Swapping residues in a nanobody against a DUF721 domain-containing protein

At the heart of this site is a glutamate, an acidic residue on a helix, with leucines, a methionine and a tryptophan around it and an aspartate and a lysine farther along. A binder here has to satisfy a negative charge while also covering a good deal of oil. The target is a DUF721 domain-containing protein from Candidatus Cloacimonadota, and the binder is a nanobody. The structures and the binding outcomes described here were all computed, not measured in a laboratory.

Target sequence: MSLKPIDNNLKELISRIGGERYHRFINVFMAWKSVVGELMAERSYPIRLDKNTLFVGVQNSAWMQELMLLKPDIIQKYKEKHNEELSDIVFLITSTRKRR
Starting nanobody: QVQLQESGGGLVQAGGSLRLSCAASGNTFRRNVYGWYRQAPGKERELVASILLSGLPLYADSVKGRFTISRDNAKNTVYLQMNSLKPEDTAVYYCAASNGLTGYYNLDDPSAFDYWGQGTQVTVSS

Predicted starting complex, target first:
Amino acid sequence: MSLKPIDNNLKELISRIGGERYHRFINVFMAWKSVVGELMAERSYPIRLDKNTLFVGVQNSAWMQELMLLKPDIIQKYKEKHNEELSDIVFLITSTRKRR
Amino acid sequence: QVQLQESGGGLVQAGGSLRLSCAASGNTFRRNVYGWYRQAPGKERELVASILLSGLPLYADSVKGRFTISRDNAKNTVYLQMNSLKPEDTAVYYCAASNGLTGYYNLDDPSAFDYWGQGTQVTVSS
């Protein structure tokens, strides 16, 4: 690649580490709708995956309360259908960019 | 494993009110999403209202403002309060239940619900 920086070995290692975490997050993100269904996928979205904890943005507190009740079912479905082992899901209100 | 029994149907004049009840048996009442569906002669079964795990209600556009769904976790019972009834509301009303996430996938599709009651007839005369 003619545009690669001089320090390619270090940048490739950093990219591989970040790329593996990024690919896992993409898999979790892409599965969200199939896991929670259309109703909840329109009102929530994964933000990031930190180790085995998934952070999810939610439109408002009413839908957050609903998702909190579904948390065990969501974790189980990721394990059974997507081979992703989550230890926890943390919900956050994301009112600045989504409809309330 | 869930048994559902509707009651409260009957004949009522237009503009009147009825309250349907759905008694649920089994160990998992609080873990179920419940819905009321109705089927008029010659028509497909359609969603009327549903009530989610938190008690959050959802309504079909045709009944918004007139019908209220609620649940009483202490009595394992789901209610449908039907006000300002119209002849078009005449149908067999069914209570349905689904456990866990399945009830959230497509509330308009009856296949999302695993358990069904026998139905109760509501007839609204003009």

Residues are counted straight along each chain, not by an antibody numbering scheme. The glutamate is the target's E66. In the starting model, the binder met it from two loops. In CDR2, the side chain of S54 and the backbones of L53 and S54 hydrogen-bonded to it, while L52 packed against it and W63. In CDR3, Y104 also hydrogen-bonded to E66 and packed on M40 and L70. L101 lay along a stretch running from V35 to K77, and R31 in CDR1 paired its charge with D73. Each trial below changed one or two binder residues in the current lead, which at first was this starting design.

The first trial combined L58F in CDR2 with L101V in CDR3. L58 had made only glancing contact with the target's L39 and W63, while L101 packed on V35, L70, D73, I74 and K77. The result ranked worse, and the starting design stayed in the lead. F58 did settle onto L39 and W63, but V101 kept only D73 and gained V36, and L53 lost its packing on L70. Valine's smaller side chain probably covered less of the greasy surface, though the pairing leaves the blame unassigned.

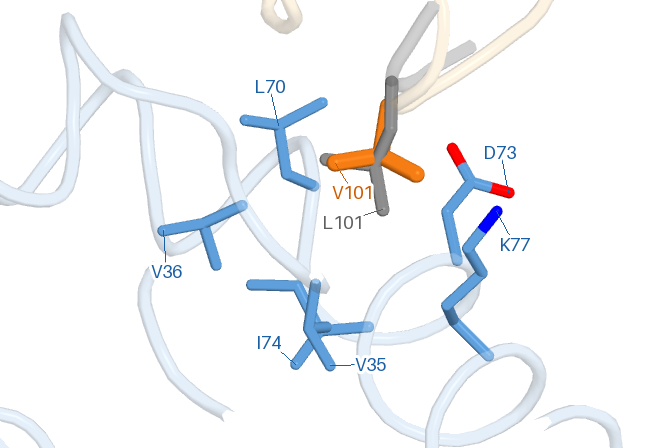
Close-up of L101V, with the old side chain in gray, the new one in orange and the target's V35, V36, L70, D73, I74 and K77 in blue. Only one of the repeated predictions is pictured each time, with dashes for its possible hydrogen bonds; the text follows the consensus of the predictions, so the two can differ.

The second trial made two swaps side by side in CDR3, Y104F and Y105S. Y104 packed on M40, E66 and L70 and hydrogen-bonded to E66; Y105 packed on V36 and G37 and hydrogen-bonded to K77 and to the backbone of V35. The modelled interaction came out about as strong as before, so the lead did not change. F104 now packed on L39 alone, and S105 only grazed G37 and E38. L58 had moved onto L39 and W63, which may have made up for some of the loss.

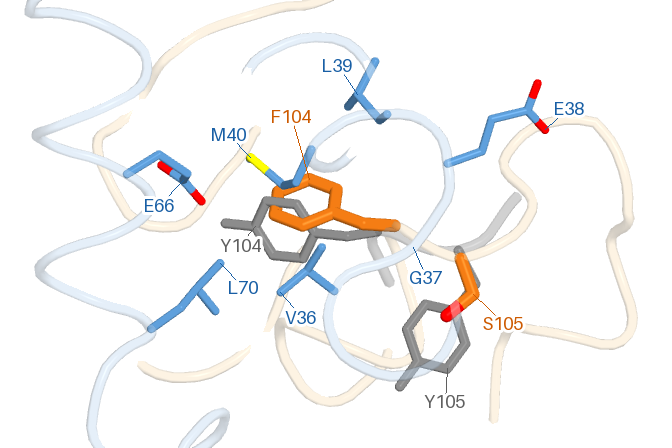
Close-up of Y104F and Y105S with the target's V36, G37, E38, L39, M40, E66 and L70.

The third trial tested L101I by itself, at the same leucine that had packed from V35 to K77. It was neither superior nor inferior by the score, and the lead stood. I101 held on to L70 and D73, and its backbone gained a hydrogen bond to D73, while Y105 added packing on K77. Isoleucine is as large and as greasy as leucine, which probably explains the even result.

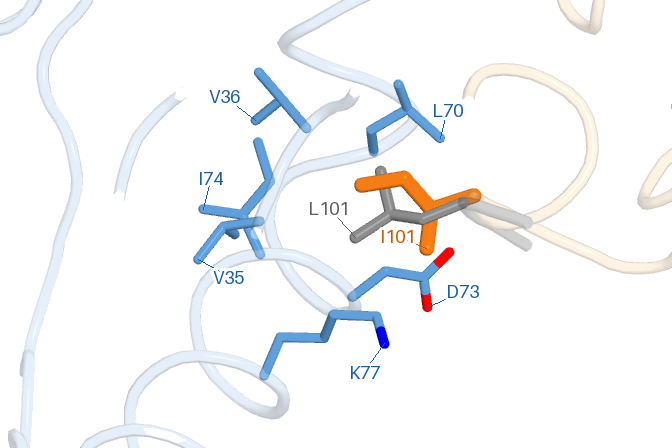
Close-up of L101I with the target's V35, V36, L70, D73, I74 and K77.

Next came L53Y in CDR2 together with Y104L in CDR3. L53 packed on L69 and L70 and hydrogen-bonded to E66 through its backbone; Y104 was the tyrosine on M40, E66 and L70. This pair was a far poorer predicted binder and was dropped. The model gave no trustworthy placement of the nanobody, so there were no new contacts to read. Tyrosine is bulkier and more polar than the leucine it replaced beside L69 and L70, which may have hurt, but the trial cannot say which swap mattered.

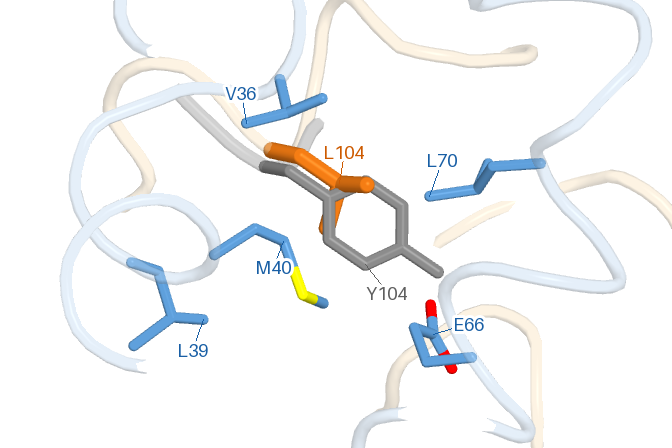
Close-up of Y104L with the target's V36, L39, M40, E66 and L70.

The fifth trial returned to the two neighbouring tyrosines with Y104A and Y105W. The first stood to lose its packing and its hydrogen bond to E66, the second its bonds to K77 and the V35 backbone. Predicted affinity was essentially unchanged, and the lead remained the starting design. A104 touched nothing steadily. W105 still packed on V36 and G37, and its backbone bonded to that of E38, while S54 and L58 picked up packing on E66 and L39. The broad aromatic ring at 105 plausibly helped offset the missing one at 104.

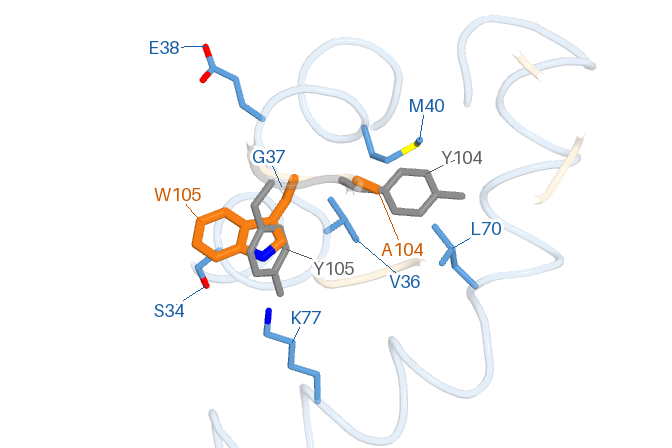
Close-up of Y105W and Y104A with the target's S34, V36, G37, E38, M40, L70 and K77.

L56G and L58F, both in CDR2, made up the sixth trial. L56 packed on W63, and L58 brushed L39 and W63. The pair was expected to reduce affinity sharply, and the lead held. No reliable pose emerged, so the contacts offer no explanation. Glycine has no side chain with which to cover W63, a likely part of the problem, but L58F came along with it.

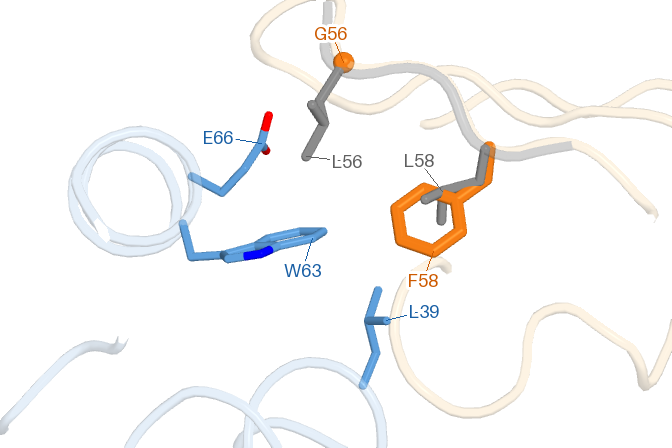
Close-up of L58F and L56G with the target's L39, W63 and E66.

The seventh trial joined Y105D with F113W, both in CDR3. Y105 had its packing on V36 and G37 and its bonds to K77 and the V35 backbone; F113 had no steady contact with the target. This version ranked better and became the current lead, carrying both swaps forward. D105 gave up the tyrosine's contacts with V35, V36 and G37 but formed a salt bridge with K77, and L58 now packed on L39. W113 still touched nothing. The attraction between opposite charges at D105 and K77 is a reasonable explanation, although F113W was never tested apart from it.

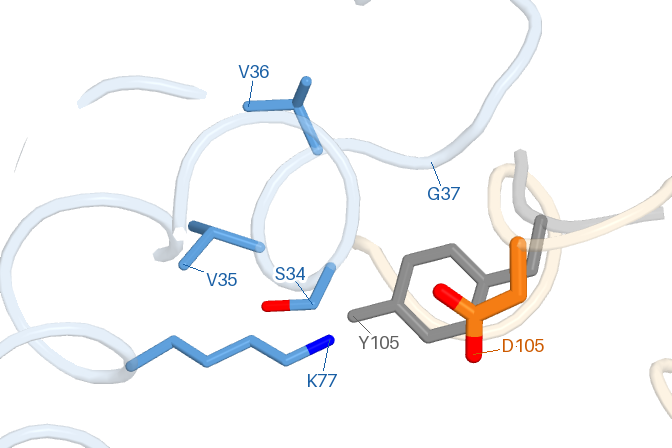
Close-up of Y105D with the target's S34, V35, V36, G37 and K77.

From that new lead, the eighth trial made L56I in CDR2 and G100P in CDR3. L56 packed on W63, and G100 came only lightly near L70 and D73. By the score the two designs were level, so neither swap was kept. I56 reached A62 as well as W63, and P100 packed on L70. The small gains in contact did not show up in the ranking, perhaps because isoleucine offers much the same greasy bulk as leucine.

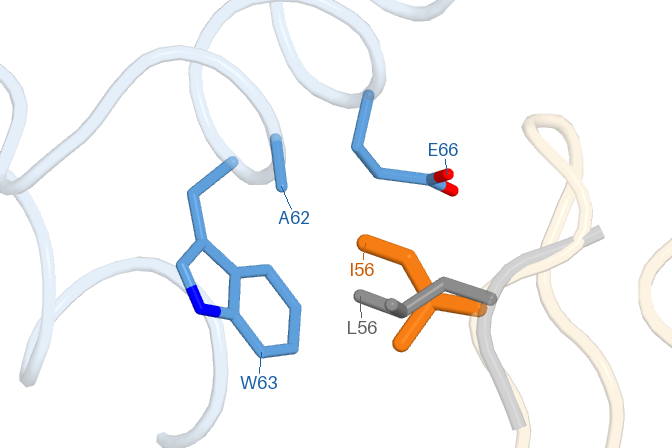
Close-up of L56I with the target's A62, W63 and E66.

The ninth trial put a charge into CDR2 with L52E and a larger side chain into CDR3 with G100I. L52 packed on L39, W63 and E66, while G100 had only its slight contact with L70 and D73. The modelled interaction became much weaker, and the lead was unchanged. Again the prediction did not settle on a believable complex. A second acid beside E66 would be expected to repel it, though G100I may have contributed.

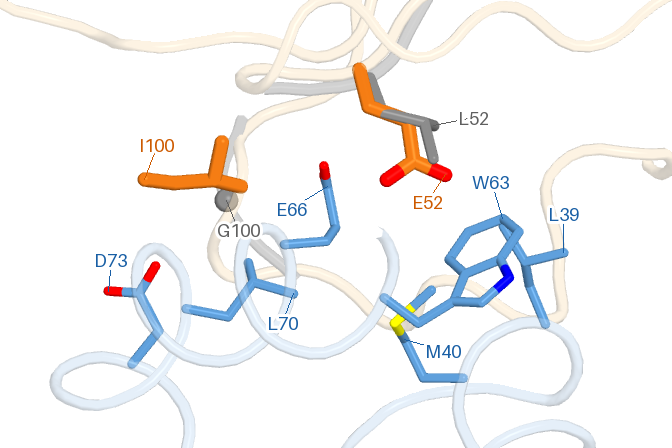
Close-up of L52E and G100I, laid onto the earlier design's pose, with the target's L39, M40, W63, E66, L70 and D73.

L56I came back in the tenth trial, this time with A112N in CDR3. L56 again started out on W63, and A112 had no steady target contact. The pair was a better predicted binder and took over the lead, with both swaps carried forward. I56 once more packed on A62 and W63, and N112 stayed clear of the target. Because the same contacts at 56 had brought no gain alongside G100P, they do not readily account for this one; A112N, or the combination, may matter in a way the interface does not show.

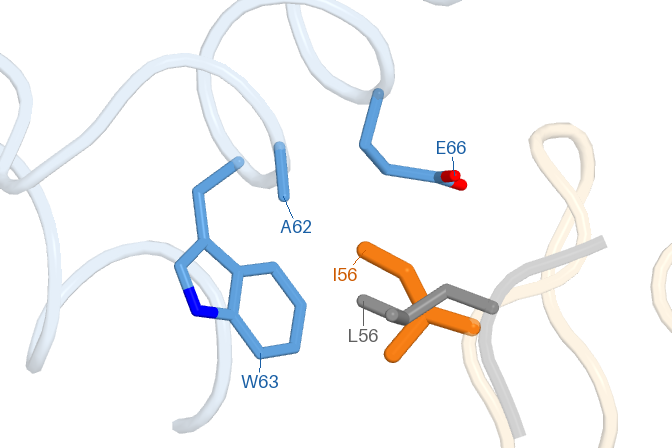
Close-up of L56I with the target's A62, W63 and E66.

The eleventh trial was a single swap, L101F. In this lead, L101 packed on L70, D73, I74 and K77. The change was inferior by the score and was not kept. F101 retained all of those contacts and added V35, yet D105 lost its salt bridge with K77. The larger ring may have disturbed that charge pair, a reminder that more packing is not always better.

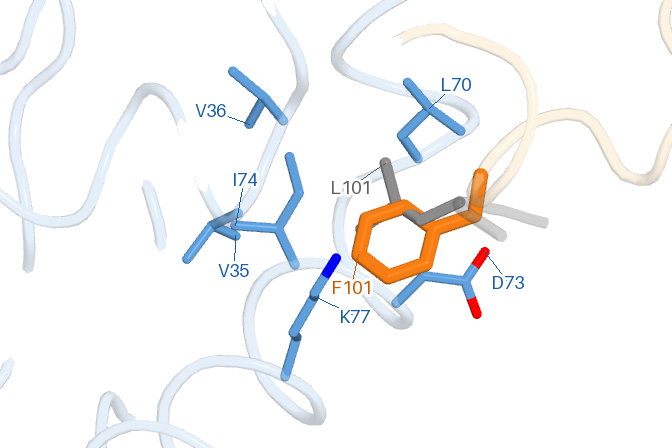
Close-up of L101F with the target's V35, V36, L70, D73, I74 and K77.

The twelfth trial made L101I and Y104W together. L101 sat as just described, and Y104 packed on M40, E66 and L70 with its hydrogen bond to E66. The pair was expected to lower affinity, and the lead stood. W104 kept its bond to E66 and spread over V36, M40, L67, L70 and I74, while I101 let go of L70. But R31 lost its bond to the L69 backbone, and D105 its salt bridge with K77, packing on G37 instead. Those polar losses may have outweighed the extra aromatic packing.

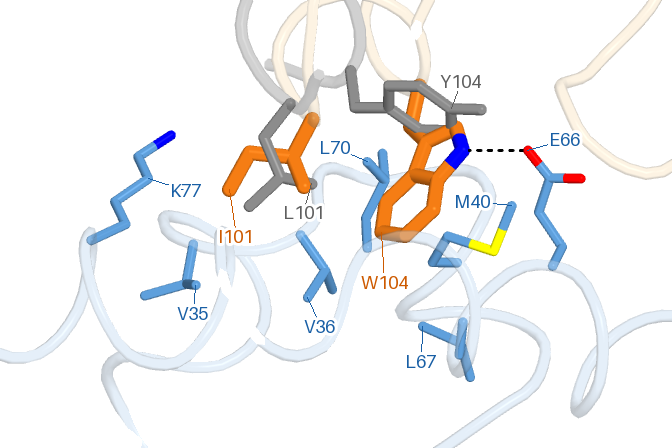
Close-up of Y104W and L101I with the target's V35, V36, M40, E66, L67, L70 and K77.

The thirteenth trial altered CDR2 twice, with L52V and I56F. L52 packed on L39, W63 and E66, and I56 on A62 and W63. The result ranked far worse, leaving the lead in place. V52 kept only E66 and F56 only W63. Y104 gained L39, but the R31 bond to the L69 backbone and the D105 salt bridge with K77 both disappeared. The smaller valine probably left W63 less well covered, though I56F cannot be cleared.

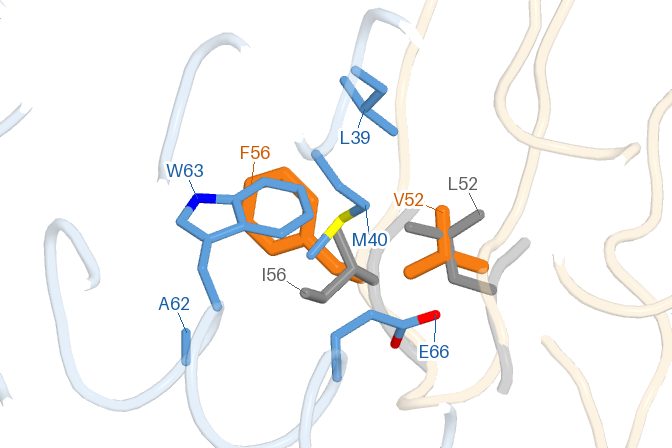
Close-up of L52V and I56F with the target's L39, M40, A62, W63 and E66.

R31H and L101R formed the fourteenth trial. R31 had a salt bridge with D73 and a hydrogen bond to the L69 backbone, and L101 had its packing on L70, D73, I74 and K77. Together they made a poorer predicted binder, and the lead was retained. H31 touched nothing steadily, and R101 kept only a hydrogen bond from its backbone to K77; L52 also lost L39. Losing the charge pair with D73 is a likely contributor, though L101R changed at the same time.

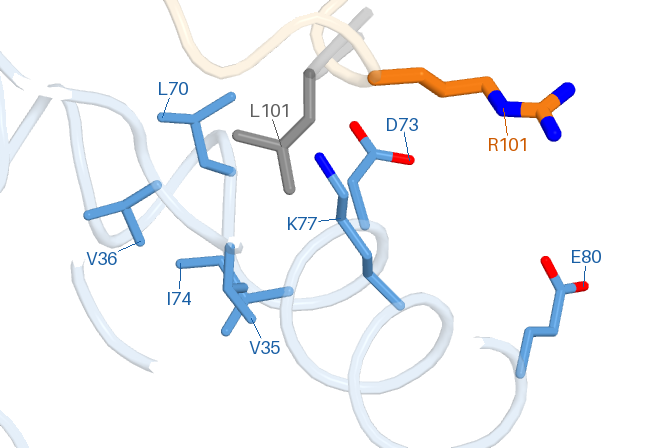
Close-up of L101R with the target's V35, V36, L70, D73, I74, K77 and E80.

The fifteenth trial set S54F in CDR2 beside L101I in CDR3. S54 packed on Q65 and E66 and hydrogen-bonded to E66 through both side chain and backbone, while L101 kept its usual place. The modelled interaction weakened greatly, so the lead carried on. F54 preserved the packing and the backbone bond but not the side chain's bond, which phenylalanine cannot make. New backbone bonds from G55 and I56 to E66 did not rescue the ranking, and I101 moved off L70 and K77 onto V35 and V36.

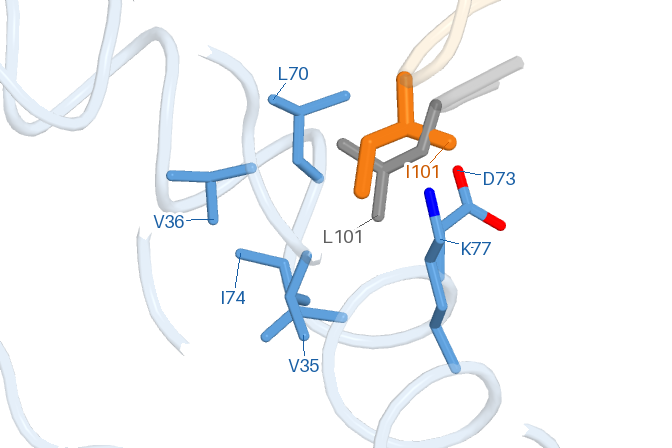
Close-up of L101I with the target's V35, V36, L70, D73, I74 and K77.

The sixteenth trial changed the same serine alone, with S54K. S54 still had its packing on Q65 and E66 and its paired bonds to E66. The swap was far inferior by the score and went no further. The model found no dependable arrangement of the complex. Opposite charges might have suggested a good match with E66, so lysine's much greater length is the likelier trouble.

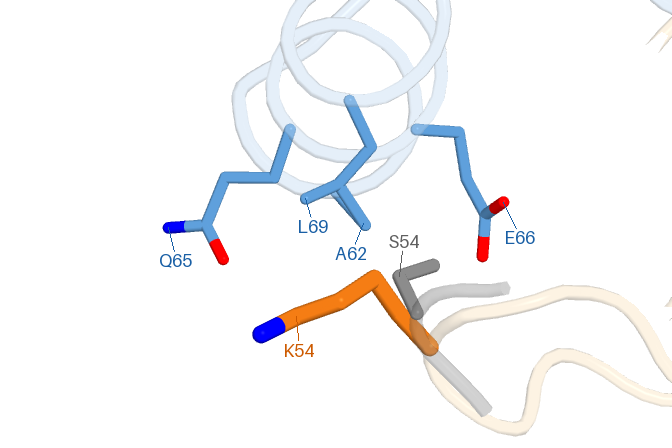
Close-up of S54K with the target's A62, Q65, E66 and L69.

The seventeenth trial was G103V, in a part of CDR3 where G103 had no steady contact with the target. It was expected to enhance affinity, and it became the current lead. V103 made no steady contact either, and L52 even lost its packing on L39, so the interface does not explain the gain. Valine is less flexible than glycine, and a steadier loop is one possibility.

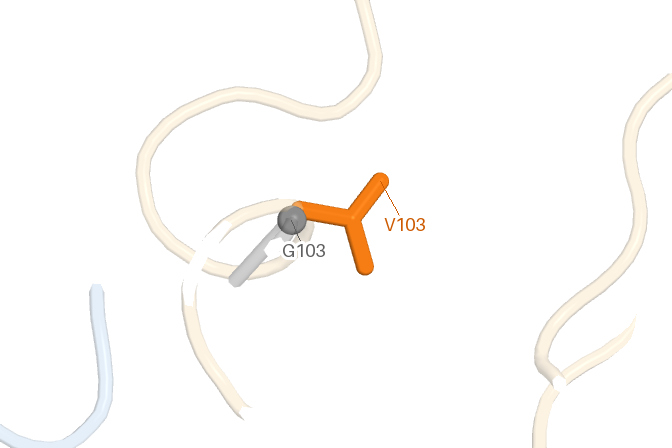
Close-up of G103V, where no target residue is close enough to be drawn.

The eighteenth trial brought L101W and D105L together. L101 packed on L70, D73, I74 and K77, and D105 held its salt bridge with K77. The pair ranked far worse, and the lead was kept. W101 retained only D73 and K77, and L105 merely skimmed the surface from S34 to E38 and K77. Leucine cannot replace a charge opposite K77, which probably cost something, but W101 had also lost greasy contacts.

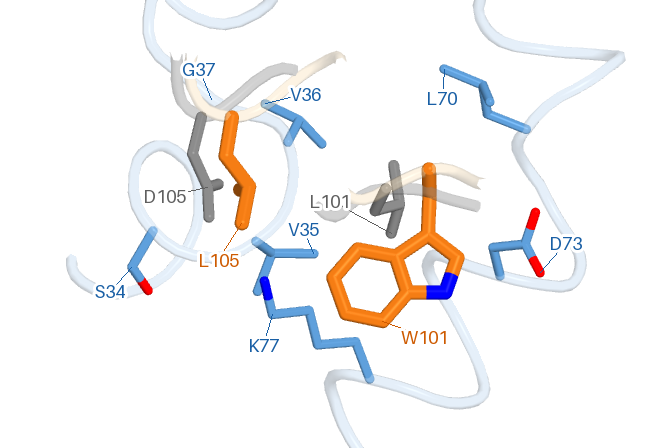
Close-up of L101W and D105L with the target's S34, V35, V36, G37, L70, D73 and K77.

The best design overall was therefore the lead from the G103V trial. It differs from the start by L56I, G103V, Y105D, A112N and F113W, and it ranked far better than the start.

Final nanobody: QVQLQESGGGLVQAGGSLRLSCAASGNTFRRNVYGWYRQAPGKERELVASILLSGIPLYADSVKGRFTISRDNAKNTVYLQMNSLKPEDTAVYYCAASNGLTVYDNLDDPSNWDYWGQGTQVTVSS

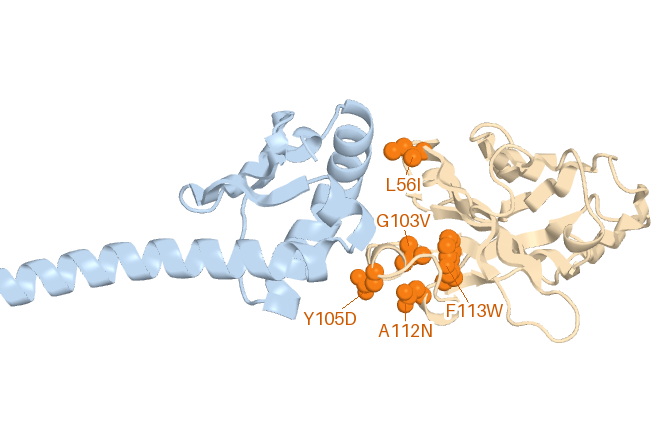
The whole final complex, with the target in pale blue, the binder in pale orange and the side chains that differ from the start as orange spheres.

What the predictions favor at this target is a small polar residue facing E66, with greasy side chains around it. Position 54 gives the firmest lesson: serine suited it, lysine alone was far worse, and phenylalanine fared badly in a pair. Leucines at 52 and 53 covered W63, E66, L69 and L70, and every pair that replaced one of them ranked far worse. At 56, leucine or isoleucine sat well on W63, while glycine and phenylalanine appeared only in failing pairs.

In CDR3, position 101 favored a medium-sized greasy side chain. Leucine and isoleucine were level when tested alone, and phenylalanine alone was worse. An acid at 105 opposite K77 looks valuable, although it arrived with F113W. R31, opposite D73, is probably worth keeping, on the evidence of one paired trial. Y104 is less certain: it bonded to E66, yet two pairs that replaced it ranked level.

The predictions warn against a long or bulky residue at 54 and an aromatic ring at 101, and, less firmly, against an added acid at 52. They also suggest looking beyond the contact surface, since G103V was predicted to help without touching the target.